Tuning a helical minibinder against a MarR-type protein

The starting design is an 83-residue minibinder that lays two helices against its target, an HTH MarR-type domain-containing protein from Thermoactinomyces.

Target sequence: MIRDDQMDNLIGLFHQIMALCHLLLREELKKHHLTFSHALVLHFLNVKGASPLVEISKHLDIPLSSLSGMIGRLEEMGMVLRKRDQKDRRIVQIRLTDKSREMIDELSDSQRNKIYAHVKRLNLSSEEMERFIENMQRFIEGVHENRLEKGGTKH

Starting design: SKELKKALKSNKEFVKEMNQLMNQEIKELKEELEEAKKEGNKAEVEFVEEELKEAIEFQAQFSKQMGEVLEALEKRLKEEEKQ

In silico complex, binder last:
Amino acid sequence: MIRDDQMDNLIGLFHQIMALCHLLLREELKKHHLTFSHALVLHFLNVKGASPLVEISKHLDIPLSSLSGMIGRLEEMGMVLRKRDQKDRRIVQIRLTDKSREMIDELSDSQRNKIYAHVKRLNLSSEEMERFIENMQRFIEGVHENRLEKGGTKH
Amino acid sequence: SKELKKALKSNKEFVKEMNQLMNQEIKELKEELEEAKKEGNKAEVEFVEEELKEAIEFQAQFSKQMGEVLEALEKRLKEEEKQ
């Protein structure tokens, strides 16, 4: 039976992990002269594909004036490019370049290596690691199921 | 209990260490901003201003979240000691 103090400590550990992951990501982004907001834009484009400025602005809740500056900087760095929409050439779509995809891979590899180093220091057995992974997967599945049952998931 | 005191101490130490890192980052960003302004580099000013805003907002969010955790753990410890 889980005690209330165990739950409070677990919540604290979740916040600690999120803060450490955020710090590690900021360190990598600084090497590329990118802000966290730039990373959000790049991630959105990586997931959604080429998108007009208005759509990016709405999904990320970033004012168009700020986003326009961010896109200009990302374009100057070779991370994104503008492409006219084939159906409506008045619409300019923003898409990732091969350079940005390579950078995303580098960031992923760097984060993987840092996480690996920290996890390795725990000296967990294979069985302990399997149980940890299974419990995390069950937790995530439970959260996802609750959102679907309520029908309230916004994208 | 011994586990509760350990958890509280660990969370407090983490908060202290993270605040030191965030304070240093913010100090460095403020210095970078002043340097960019002196040089008249408008693009760099905009970049550093956004980076500084993000750092301050992250610190505020972190402090709020961890403050709630610390309060909960401290309340539990005081309740335990009254038994």

The binder's first helix sets Phe14 and Met18 against a nonpolar patch around the target's Ala19. Its second runs from the target's His33–Thr35 loop to Asp4 and Asp8. All structures and outcomes here are computed, and none is measured.

Each trial is compared with the parent, the best design so far. Replaced residues belong to the binder, and the residues they touch belong to the target.

1. Problem: Glu50 rests on Thr35, and Leu73 on Asp8. With threonine in place of Glu50 and lysine in place of Leu73, does the binder hold on as well? Solution: No, its predicted hold is weaker. No reliable pose emerges, so the contacts cannot explain why.

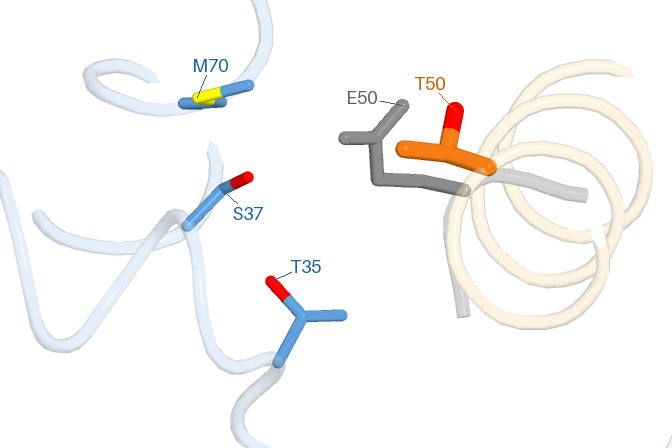
Threonine in place of Glu50, overlaid on the parent's pose near Thr35, with the old side chain gray, the new orange and target residues blue. Only one of the repeated predictions is pictured each time, with dashes for its possible hydrogen bonds; the text goes by what most predictions agree on, which may be fewer bonds.

2. Problem: Asn11 hydrogen-bonds to Asn9 and Gln16. Glu54 pairs with Arg26 and hydrogen-bonds to the backbone of Phe36 and Ser37. Should we worry about glutamate in place of Asn11 and aspartate in place of Glu54? Solution: Yes, binding is predicted to worsen. The pose is uncertain, but the shorter aspartate may not reach that backbone.

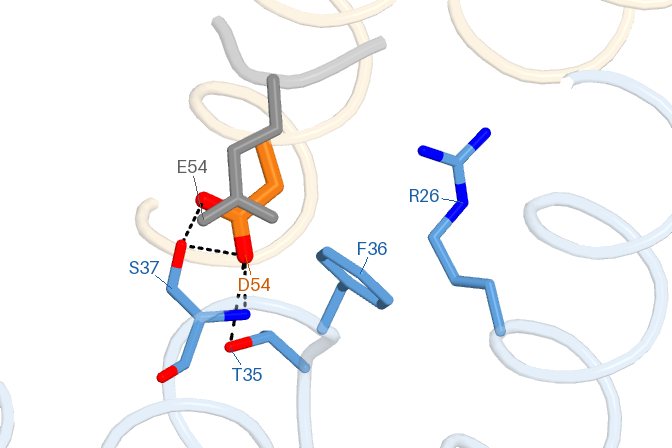
Aspartate in place of Glu54, with Arg26, Phe36 and Ser37.

3. Problem: Leu4 grazes Asp5, and Glu50 rests on Thr35. Would isoleucine in place of Leu4 and methionine in place of Glu50 compromise the hold? Solution: Unlikely; it is predicted to tighten. Ile4 settles against Asp5, as does the binder's Leu73, while Met50 reaches both Thr35 and Met70. Closer packing at either site could be responsible. This variant becomes the parent.

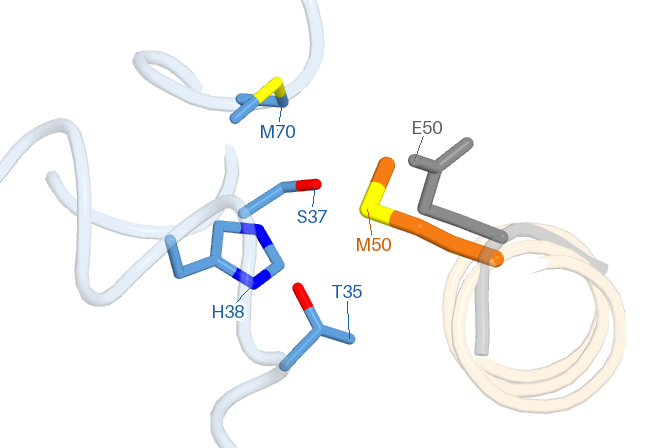
Methionine in place of Glu50, with Thr35 and Met70.

4. Problem: Phe47 lies against His33, Leu34, Thr35, His38 and Arg73, and Glu54 grips Arg26, Phe36 and Ser37. Are isoleucine in place of Phe47 and glutamine in place of Glu54 favourable? Solution: No, the prediction is unfavourable. Ile47 leaves the loop for Met70, and Gln54 keeps only a hydrogen bond to Ser37. Both the ring and the negative charge may be missed.

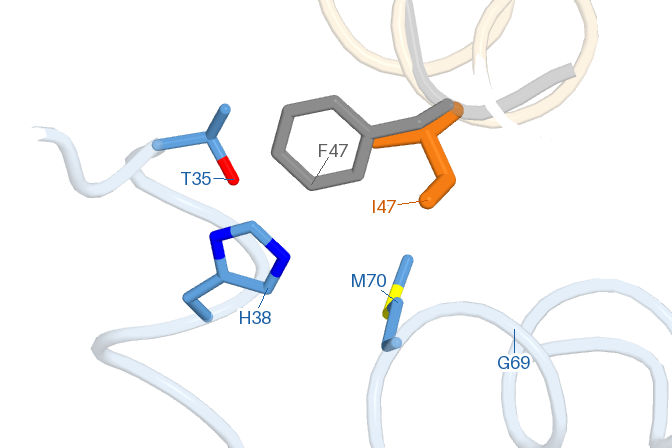
Isoleucine in place of Phe47, with the parent overlaid on the new pose near Thr35 and Met70.

5. Problem: Met18 touches Ala19, Leu20 and Leu23, while Phe47 covers the loop. Does the hold survive proline in place of Met18 and leucine in place of Phe47? Solution: It is predicted to weaken. Pro18 retains only Leu20, and Leu47 merely brushes Thr35 and His38. Proline, lacking a backbone NH, may also disturb the first helix.

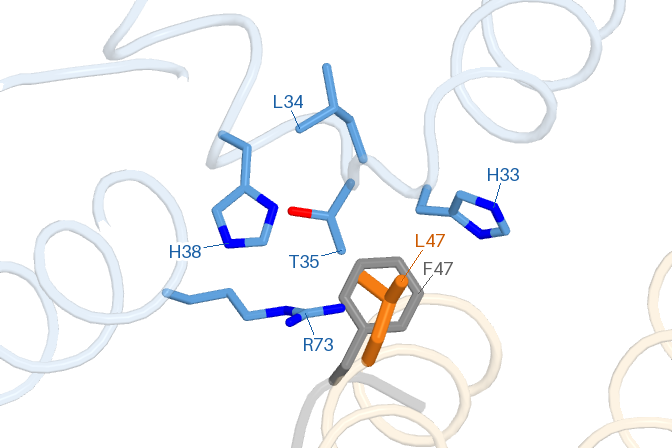
Leucine in place of Phe47, with His33, Leu34, Thr35 and His38.

6. Problem: Phe14 sits on Gln16, Ala19 and Leu20, and Glu54 bonds to Phe36 and Ser37. Is there a risk in tyrosine in place of Phe14 and asparagine in place of Glu54? Solution: Yes, predicted binding is far worse. Without a dependable pose, the loss cannot be assigned to either replacement.

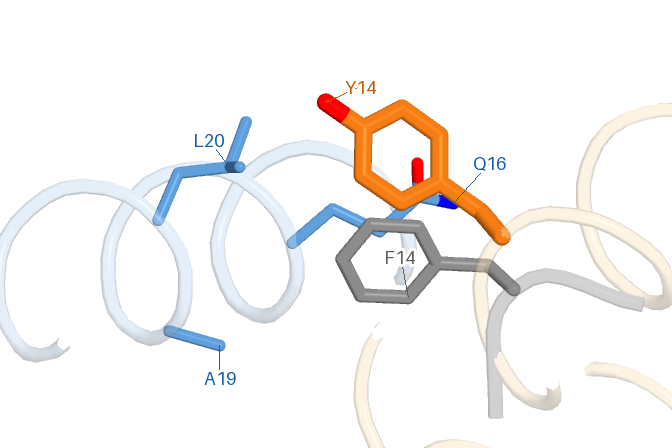
Tyrosine in place of Phe14, with Gln16, Ala19 and Leu20.

7. Problem: Phe47 covers the loop, and Arg76 touches Asp5 and forms salt bridges with Asp4 and Asp8. Would alanine in place of Phe47 and lysine in place of Arg76 loosen the hold? Solution: Probably, as the modelled hold is weaker. Ala47 scarcely reaches Thr35, and Lys76 keeps only the Asp4 bridge. New salt bridges elsewhere apparently cannot compensate.

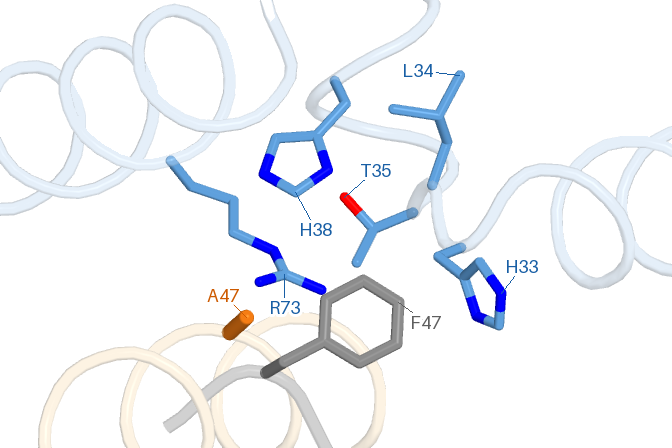
Alanine in place of Phe47, with His33, Leu34 and Thr35.

8. Problem: Phe47 covers the loop, and nearby Glu51 pairs with Lys30 and touches Thr35. Do tyrosine in place of Phe47 and leucine in place of Glu51 favour binding? Solution: Yes, the prediction is favourable. Tyr47 keeps a ring against His33, Leu34 and Thr35. Leu51 stays on Thr35 and gains a backbone hydrogen bond with Arg26, while the binder's Glu25 now pairs with Lys30. The gain may come from either replacement, and both are carried forward.

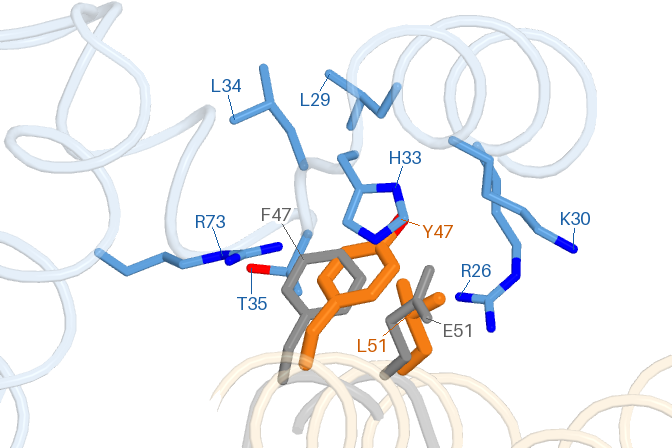
Tyrosine in place of Phe47 and leucine in place of Glu51, with Arg26, Lys30, His33, Leu34 and Thr35.

9. Problem: Phe14 contacts Gln16, Ala19 and Leu20, and Phe58 contacts Ala19 and His22. With tyrosine in place of Phe14 and isoleucine in place of Phe58, is the hold as good? Solution: No, it is predicted to be far weaker. Tyr14 keeps only Gln16, and Ile58 touches His22 and Phe36, so both leave Ala19. Tyr14 now appears in two large losses, suggesting that its hydroxyl suits this nonpolar patch poorly.

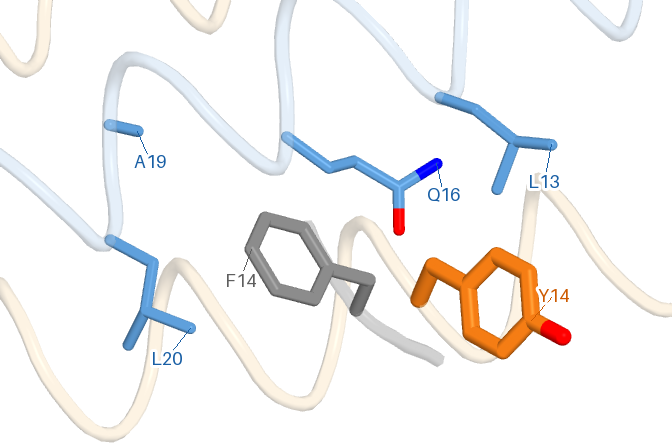
Tyrosine in place of Phe14, with Leu13, Gln16, Ala19 and Leu20.

10. Problem: Met18 lies on Ala19 and Leu23, and Glu54 bonds to Phe36 and Ser37. Should phenylalanine in place of Met18 and tyrosine in place of Glu54 concern us? Solution: Yes, binding is expected to worsen sharply. No convincing pose is found, though bulky rings may fit poorly where flexible chains sat.

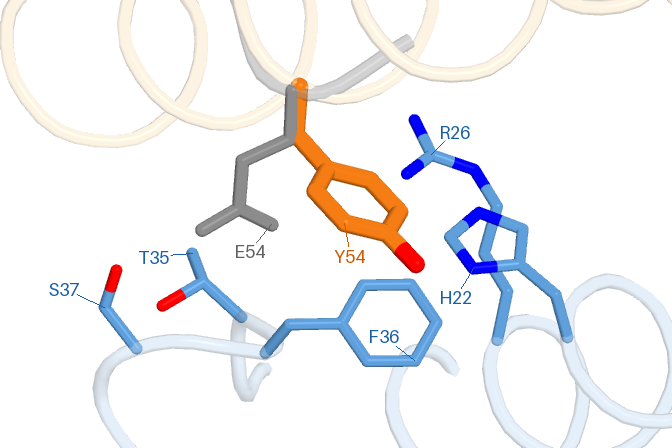
Tyrosine in place of Glu54, overlaid on the parent's pose near Phe36 and Ser37.

11. Problem: Ala55 just reaches Arg26, and Ala72 rests on Asp8. Would glutamine in place of Ala55 and lysine in place of Ala72 compromise the hold? Solution: Unlikely; the predicted hold stays about the same. Gln55 hydrogen-bonds to His22 and Arg26, while Lys72 lies against Asp8 without a salt bridge. The new bonds may only replace ones made with water. The parent stays.

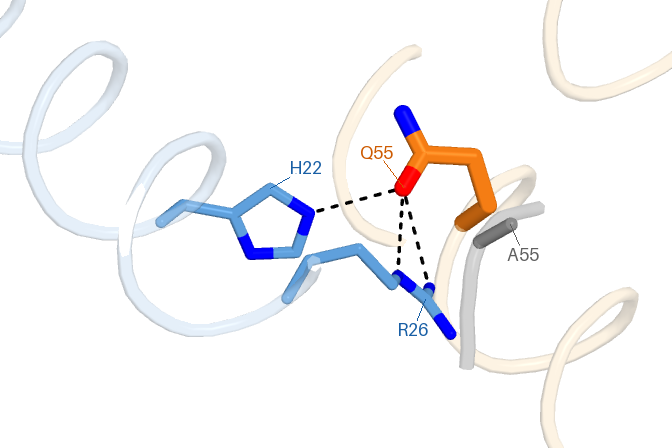
Glutamine in place of Ala55, with His22 and Arg26.

12. Problem: Ala55 grazes Arg26, and Arg76 touches Asp5 and pairs with Asp4 and Asp8. Are glutamate in place of Ala55 and histidine in place of Arg76 good for binding? Solution: Yes, predicted binding improves. Glu55 hydrogen-bonds to His22 and forms a salt bridge with Arg26, which glutamine could not. His76 stays against Asp4 and Asp5 and hydrogen-bonds to Asp8. The added charge pair plausibly helps, though it is not tested alone. This is the new parent.

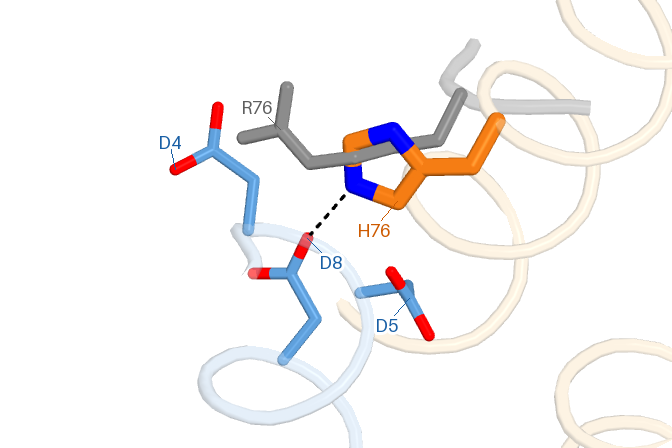
Histidine in place of Arg76, with Asp4, Asp5 and Asp8.

13. Problem: Asn11 bonds to Asn9 and Gln16, and Glu54 to Phe36 and Ser37. Does the binder hold as well with phenylalanine in place of Asn11 and lysine in place of Glu54? Solution: No, the computed hold is far weaker, with no trustworthy pose. Neither new side chain can accept hydrogen bonds as the old ones could, which may explain the loss.

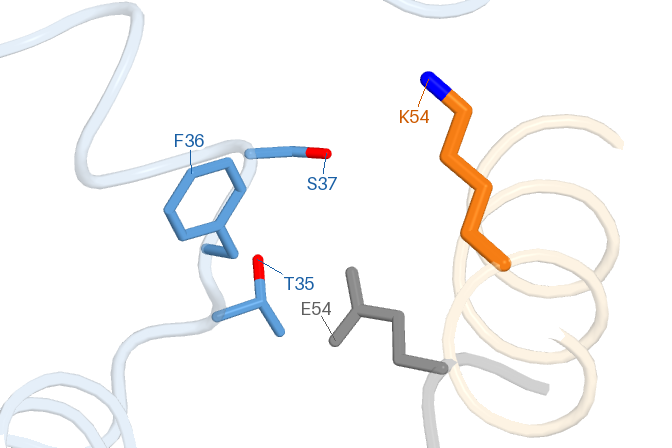
Lysine in place of Glu54, with Thr35, Phe36 and Ser37.

14. Problem: Ser10 has no lasting contact, and Gln65 hydrogen-bonds to His15. Need we worry about asparagine in place of Ser10 and glutamate in place of Gln65? Solution: No, predicted binding is about unchanged. Asn10 only skims Gln16, and the similarly shaped Glu65 preserves the His15 bond. The parent stays.

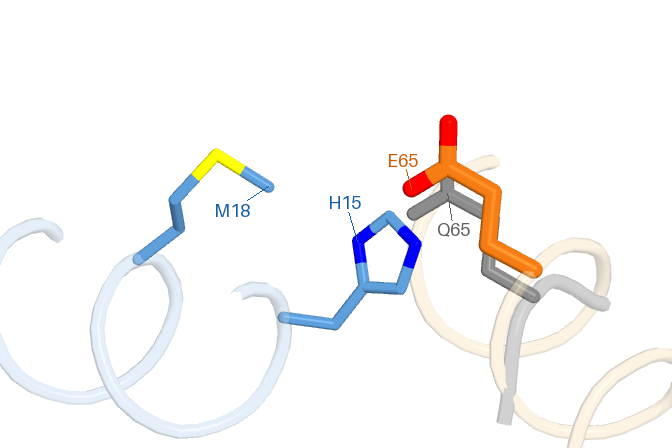
Glutamate in place of Gln65, with His15 and Met18.

15. Problem: Glu44 hydrogen-bonds to His33, and Leu73 lies on Asp5 and Asp8. Would phenylalanine in place of Glu44 and alanine in place of Leu73 weaken the hold? Solution: Yes, that is the prediction. Phe44 hardly touches His33, and Ala73 loses contact, presumably being too short. The binder's Ala7 and Asn11 also let go of Asn9.

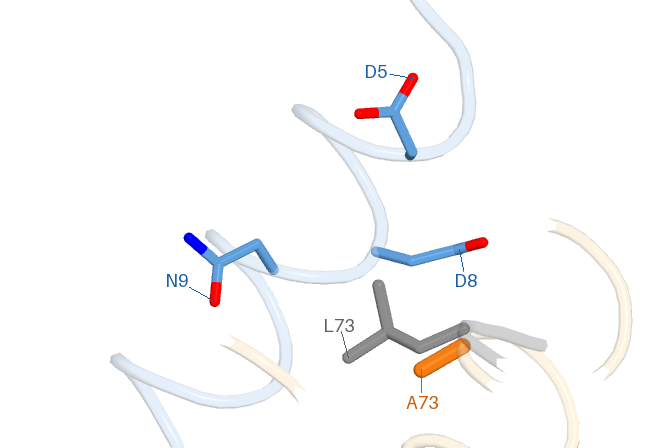
Alanine in place of Leu73, with Asp5, Asp8 and Asn9.

16. Problem: Ala43 brushes the target's Arg73, and Phe58 sits on Ala19 and His22. Are glutamate in place of Ala43 and tyrosine in place of Phe58 favourable? Solution: The prediction is roughly neutral. Tyr58 keeps both contacts and hydrogen-bonds to the Ala19 backbone, but Glu43 approaches the target's like-charged Glu76. The effects may cancel, and the parent stays.

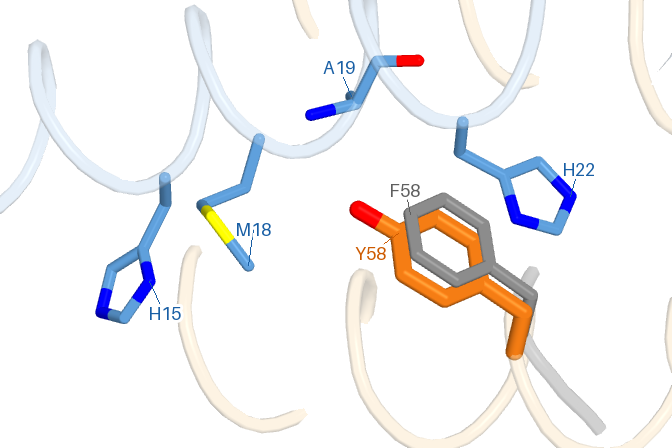
Tyrosine in place of Phe58, with Ala19 and His22.

The best design comes from trial 12 and carries Ile4, Tyr47, Met50, Leu51, Glu55 and His76. It is predicted to bind far better than the start, with a confidently modelled interface.

Final design: SKEIKKALKSNKEFVKEMNQLMNQEIKELKEELEEAKKEGNKAEVEYVEMLLKEEIEFQAQFSKQMGEVLEALEKHLKEEEKQ

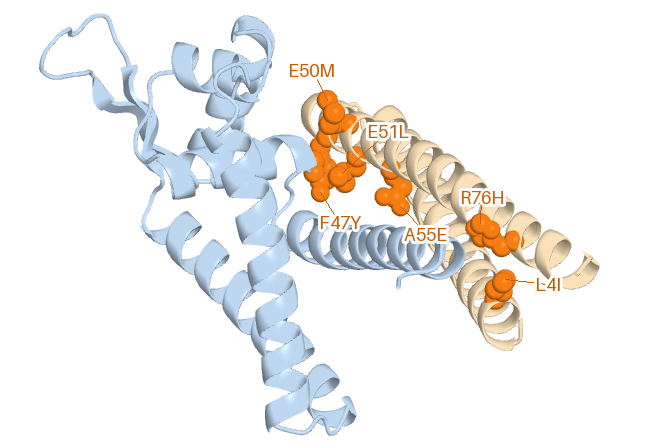
The final complex, with the target pale blue, the binder pale orange and changed side chains as orange spheres.

What does this target want? Replacements come in pairs, so each lesson is an inference. The predictions favour a nonpolar centre, with the binder's Phe14, Met18 and an aromatic ring at 58 over the target's Ala19. They favour another ring at binder position 47 against the His33–Thr35 loop, with methionine at 50 and leucine at 51.

Among the binder's polar residues, they favour Glu54 against the target's Phe36–Ser37 backbone, Glu55 facing Arg26, and Asn11 bonding to Asn9 and Gln16. Against the target's acidic N-terminal stretch, the binder's Ile4, Leu73 and His76 fit well.

They argue against tyrosine at binder position 14, proline or phenylalanine at 18, non-aromatic side chains at 47, and lysine or alanine at 73. Above all, they favour keeping Glu54, since all five variants that replace it fare worse.